# Side-chain substitutions in a minibinder against HicB

The target is a HicB family protein from a toxin-antitoxin system, and the sequence used here may cover a single domain.

Target sequence: MSTAYTATAAREGRWWAITVPGVDGVTQTRRLGDAADMARELVAVTLGVPLEDVVVEVTVTAVDDIDVAGDAARIRSDRQKAAALEVSAADGARSLARRLVDADVPLRDVGRILGVSHQRAHQLVHSGEGGSQYEIRRTDVRKAARRRSPAA

Its binding site combines strand residues (E12, W15 and D24 through Q28) with helical ones (M38, E41, L42, A44, V45 and L51) and nearby loops, including G48 through P50.

The starting binder is a helical protein of 90 residues: SIMDEVEEIVEEFKKAVKEKVKTDPKYNDSHIKQMEQKAKALRKYGEEKNYLHMVIVLRLIQRILEFMGIDDKELKEKIEKLIEKAEKKL

Every structure and every effect on binding described here is predicted by computation rather than measured. Each variant is compared with the parent, meaning the best design up to that point, and all substitutions are in the binder.

## Q to E at position 34 and V to M at position 57

This pair is predicted to diminish binding sharply. In the parent, Q34 on helix 2 rests against target V26, and V57 on helix 3 meets target V45. The variant cannot be placed reliably on the target, so its contacts are unknown. The new negative charge or the longer methionine could be responsible.

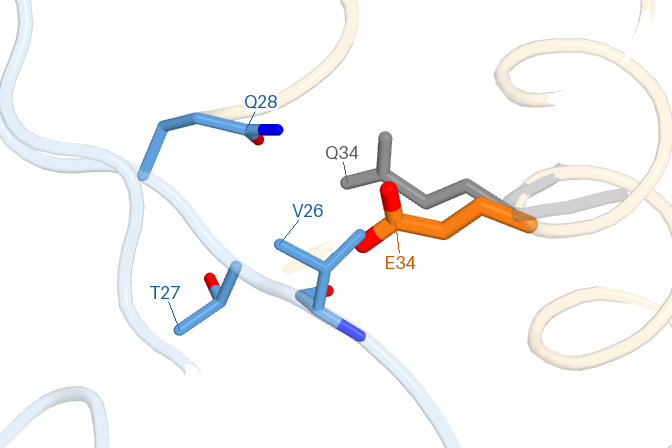
Q to E at position 34, overlaid on the parent's pose near target V26, T27 and Q28, with the old side chain gray, the new one orange and target residues blue. In every panel, a dashed line is a polar contact in that particular model; some don't hold up in repeat predictions, and the text doesn't count them.

## Q to H at position 34

Predicted affinity is far lower with this substitution alone. Again, no dependable bound arrangement emerges. A rigid imidazole ring may be unable to lie against target V26 as the flexible glutamine does, although both side chains can form hydrogen bonds.

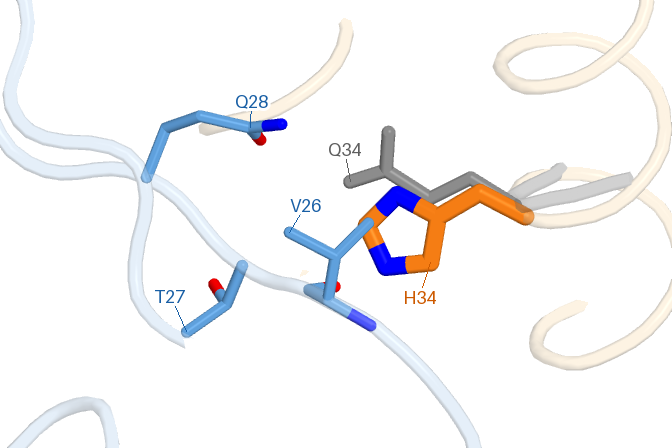
Q to H at position 34, overlaid on the parent's pose beside target V26, T27 and Q28.

## Q to N at position 37

Affinity is expected to stay about the same. This helix 2 residue hydrogen-bonds to target D24 as either glutamine or asparagine, so the contact apparently tolerates an amide that is one methylene shorter. The parent keeps Q37.

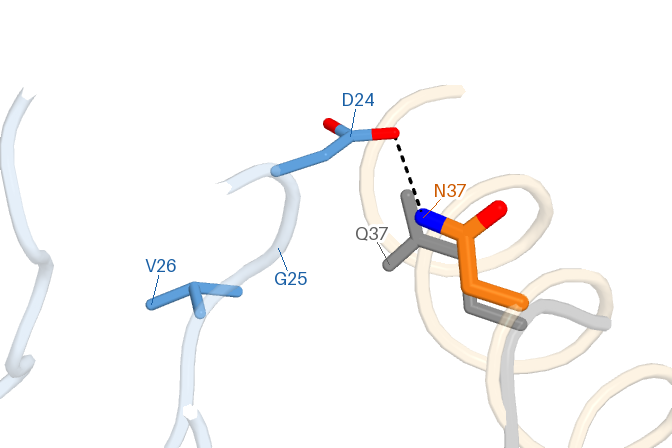
Q to N at position 37, with target D24, G25 and V26.

## H to Y at position 53 and I to L at position 64

Together, these helix 3 substitutions are expected to enhance affinity greatly. The parent's H53 touches target V45 and hydrogen-bonds to the backbone of target A44 and V49. Y53 spreads across target A44, V45 and V49 and bonds to the backbone of V49 and L51. Tyrosine plausibly suits this patch because its ring covers nonpolar side chains while its hydroxyl can reach exposed backbone.

Binder L64 only grazes target Q28, whereas I64 has no consistent partner. Elsewhere, binder I56 loses target L51, and binder L60 loses target E41. The contacts point toward position 53, but the two effects are not separated. This variant becomes the parent.

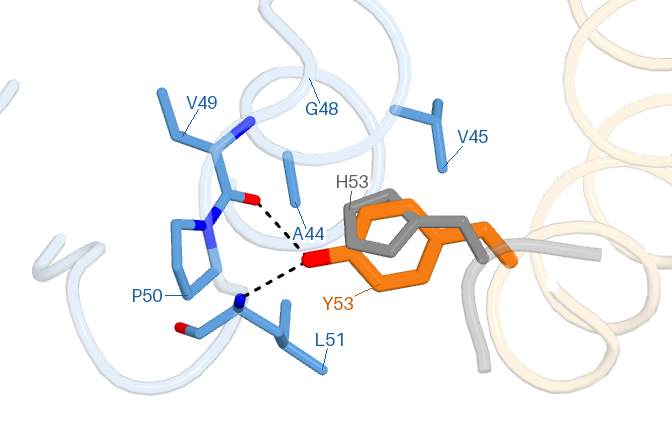
H to Y at position 53, with target A44, V45 and G48 through L51.

## Q to N at position 34 and R to K at position 63

The variant has lower predicted affinity. N34 keeps the contact with target V26 and the hydrogen bond to target Q28 that Q34 makes in the current parent. On helix 3, R63 lies against target M38, whereas K63 forms a salt bridge with target E41.

The whole binder also shifts. Its K26 and Y27 reach target W15, and its S30 gains a backbone hydrogen bond with target Q28. In exchange, binder K38 loses its bond to the backbone of target V26, while binder Y45 and Y53 lose packing against target V45 and A44, respectively. The new contacts apparently do not compensate, so even conservative substitutions can be costly.

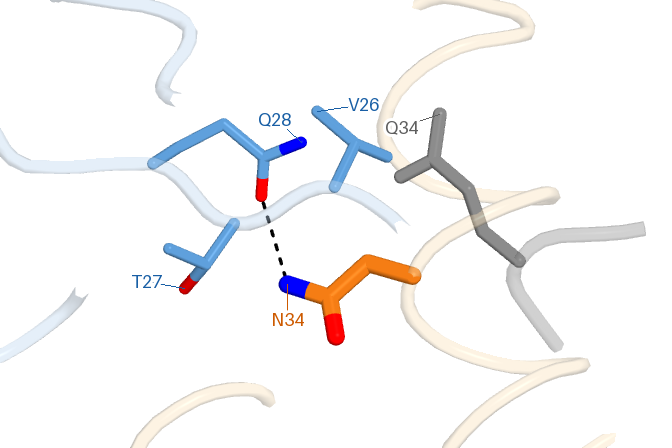
Q to N at position 34, with target V26, T27 and Q28.

## R to H at position 63 and E to I at position 66

These substitutions are expected to reduce affinity substantially. Yet H63 still meets target M38, and I66 rests on target W15 just as E66 does. The contacts do not explain the loss, and neither substitution can be singled out.

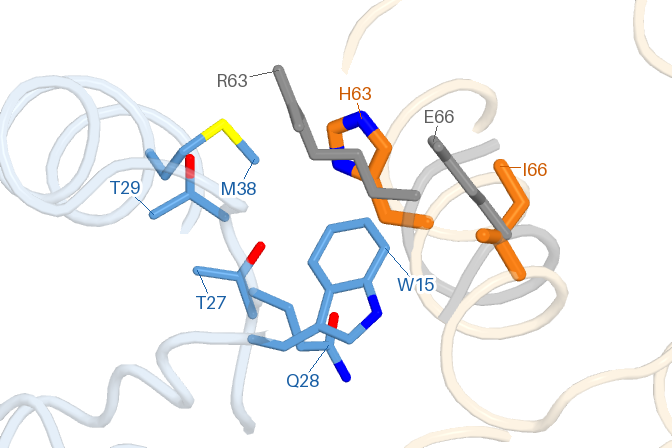
R to H at position 63 and E to I at position 66, with target W15, T27, Q28, T29 and M38.

## Q to I at position 34 and Y to W at position 45

Predicted affinity is much lower, and the variant's placement on the target is uncertain. Isoleucine lacks the amide through which binder Q34 bonds to target Q28. The parent's Y45, also on helix 2, sits against target V45 and bonds to its backbone, an arrangement that bulkier tryptophan may not reproduce. Either change could account for the result.

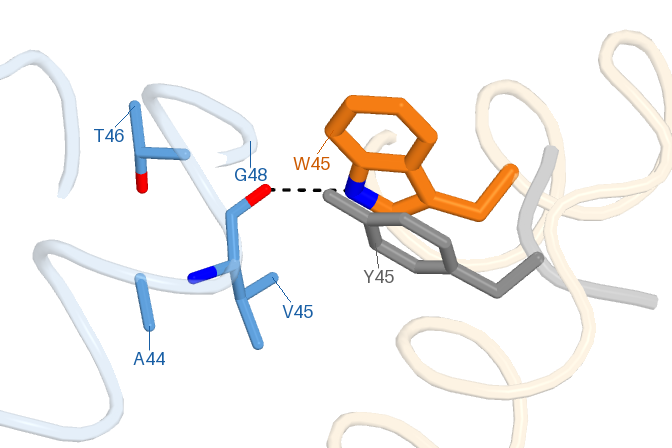
Y to W at position 45, with target A44, V45, T46 and G48.

## I to K at position 56 and F to Y at position 67

This helix 3 pair is predicted to boost binding. The parent's I56 contacts target E41 and V45. K56 keeps the V45 contact and forms a salt bridge with E41, a natural match for a hydrocarbon stem with a positive tip. Y67 retains the packing of F67 against target W15 and Q28, and adds a hydrogen bond to target E12.

Further contacts appear elsewhere: binder K33 forms a salt bridge with target D24, binder Q37 bonds to that residue's backbone, and binder L60 settles against target L42. Any of these may contribute. Both substitutions are carried forward.

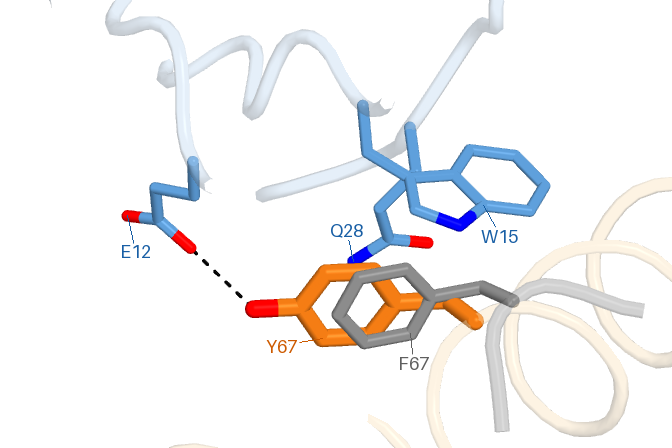
F to Y at position 67, with target E12, W15 and Q28.

## R to I at position 63

On its own, this substitution gives higher predicted affinity. Where R63 contacts target M38, I63 fits against both M38 and target Q28. Arginine makes no salt bridge to the target here, so a compact, branched nonpolar side chain probably uses the space better. I63 joins the parent.

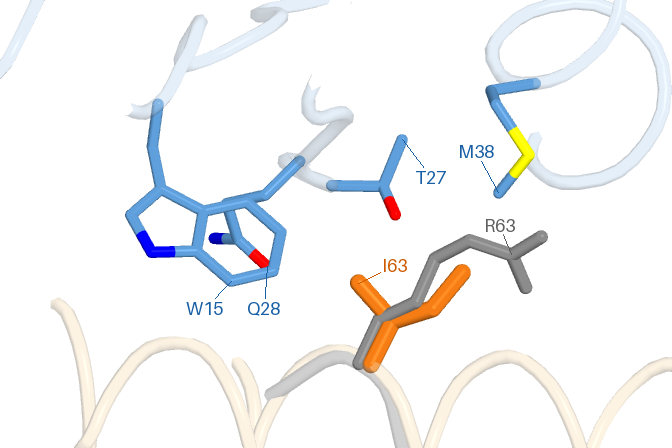
R to I at position 63, with target W15, T27, Q28 and M38.

## Y to H at position 45

Predicted binding is essentially unchanged. Binder Y45 lies against target V45 and bonds to the backbone of target V45 and G48, whereas H45 keeps only the bond to V45. Meanwhile, binder Q37 gains a bond to the backbone of target V23, and binder Y53 reaches target G48, perhaps offsetting the losses. Y45 stays in the parent.

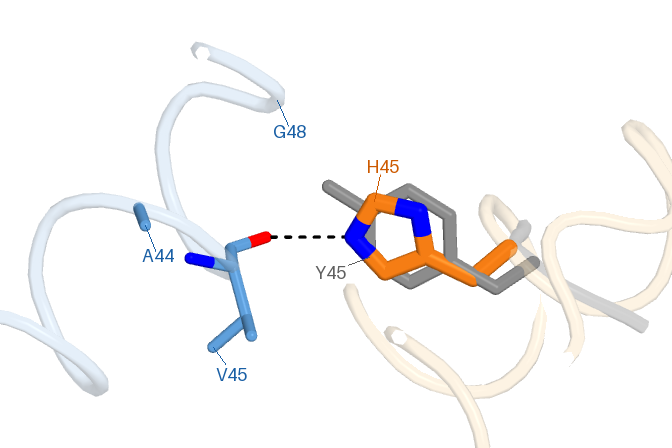
Y to H at position 45, with target A44, V45 and G48.

## Q to N at position 37 and K to I at position 56

Little change in affinity is expected. N37 preserves the bond from Q37 to the backbone of target D24. Restoring I56 gives up the salt bridge with target E41 but leaves packing against both E41 and target V45.

The salt bridge therefore seems dispensable. This hints that Y67 matters more than K56 in their earlier joint gain, although no variant tests that directly. The parent is retained.

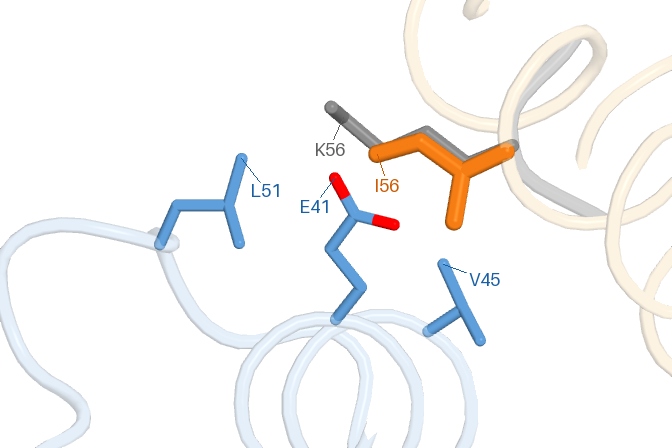
K to I at position 56, with target E41, V45 and L51.

## K to R at position 33 and Y to W at position 53

The combination is predicted to diminish binding severely, and it yields no trustworthy model of the complex. Arginine retains the charge that binder K33 presents to target D24. Tryptophan, however, enlarges the ring of binder Y53 and removes its hydroxyl, which could disrupt the backbone bonds to target V49 and L51. Position 53 is the likelier cause, though this remains an inference.

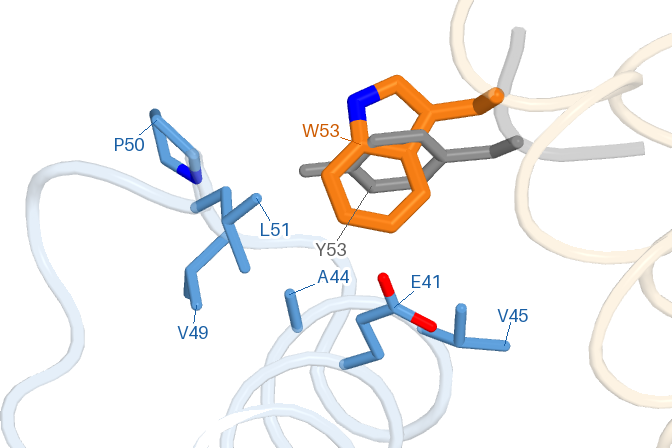
Y to W at position 53, with target E41, A44, V45 and V49 through L51.

## A to Q at position 41 and Y to F at position 53

Here the substitutions are expected to reduce affinity. On helix 2, A41 only brushes target V45, whereas Q41 hydrogen-bonds to target T46. F53 stays against target A44 and V45 and contacts G48 in place of V49, but loses the backbone bonds to target V49 and L51. Binder K33 also parts from target D24, and binder L60 from target L42.

Because phenylalanine is tyrosine without the hydroxyl, the result is consistent with that group anchoring the binder. An effect of the larger Q41 cannot be excluded.

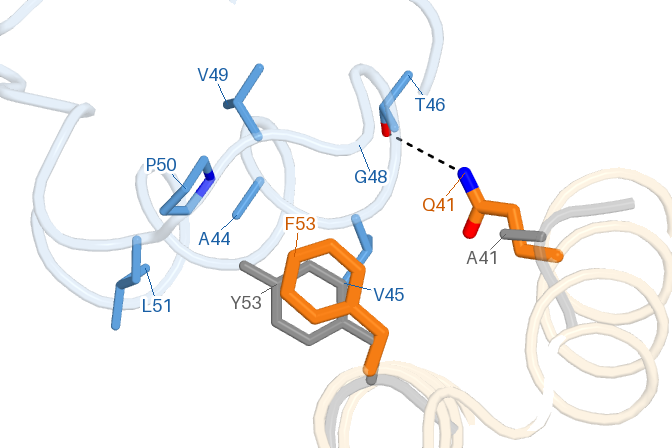
Y to F at position 53 and A to Q at position 41, with target A44 through T46 and G48 through L51.

## A to V at position 41 and Y to D at position 67

For this variant, predicted affinity is far lower, with no reliable binding geometry. Aspartate removes the ring that binder Y67 sets against target W15 and Q28, and it would bring a negative charge toward target E12. Valine might also crowd the spot where binder A41 approaches target V45.

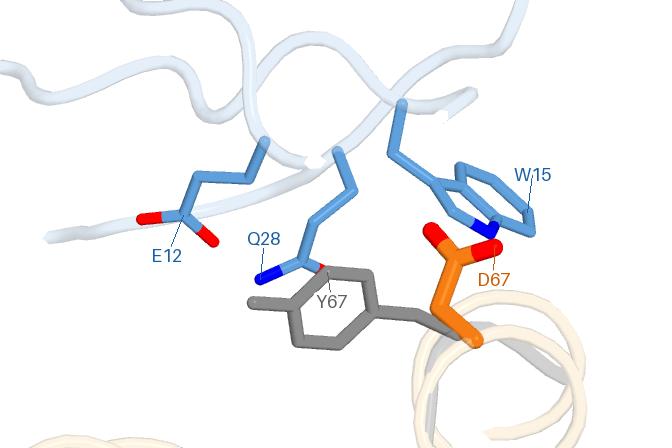
Y to D at position 67, overlaid on the parent's pose near target E12, W15 and Q28.

## E to K at position 84

Reversing this charge leaves predicted affinity about level. Neither side chain on helix 4 makes lasting contact with the target, which probably explains the indifference. The substitution is not kept.

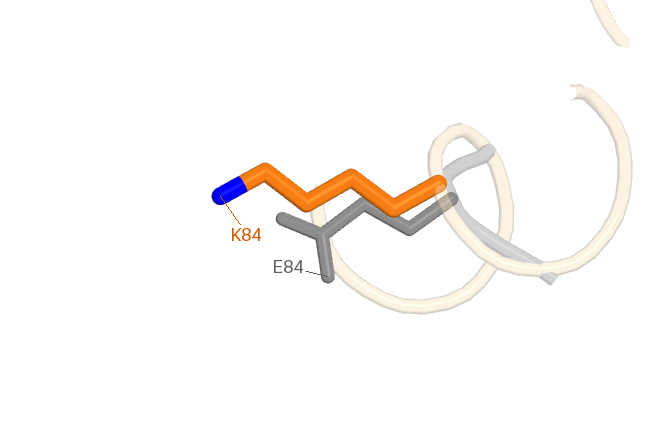
E to K at position 84, with no target residue close enough to be drawn.

## The final design and what the target favors

The best design overall is the parent formed by R to I at position 63. It also carries Y53, K56, L64 and Y67, and its predicted affinity is far higher than that of the starting binder.

Final sequence: SIMDEVEEIVEEFKKAVKEKVKTDPKYNDSHIKQMEQKAKALRKYGEEKNYLYMVKVLRLIQILLEYMGIDDKELKEKIEKLIEKAEKKL

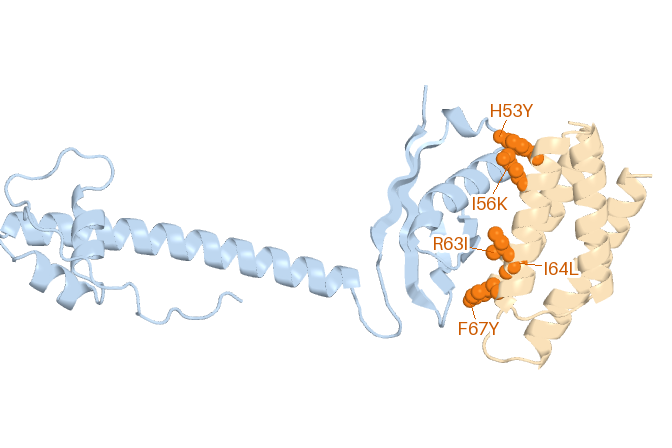
The final complex, with the target pale blue, the binder pale orange and side chains that differ from the start shown as orange spheres.

On binder helix 3, the predictions favor side chains that combine packing with a well-placed hydroxyl: Y53 against target A44, V45 and the V49 and L51 backbone, and Y67 against target W15, Q28 and E12. Both arrive in paired substitutions, so the cleanest evidence of a gain is for nonpolar isoleucine at position 63, beside target Q28 and M38. Binder V57, L60 and E66 supply further packing, while position 56 appears to accept lysine or isoleucine.

On helix 2, the predictions favor keeping Q34 against target V26 and Q28, since every variant replacing it fares worse, although only histidine is tested alone. Binder K33 and K38 add polar contacts along the same target strand. Position 37 accepts either amide, and position 45 accepts tyrosine or histidine.

The predictions argue against histidine at position 34. With less certainty, because the substitutions come in pairs, they also disfavor tryptophan at 45 or 53, phenylalanine at 53, aspartate at 67, and H63 combined with I66.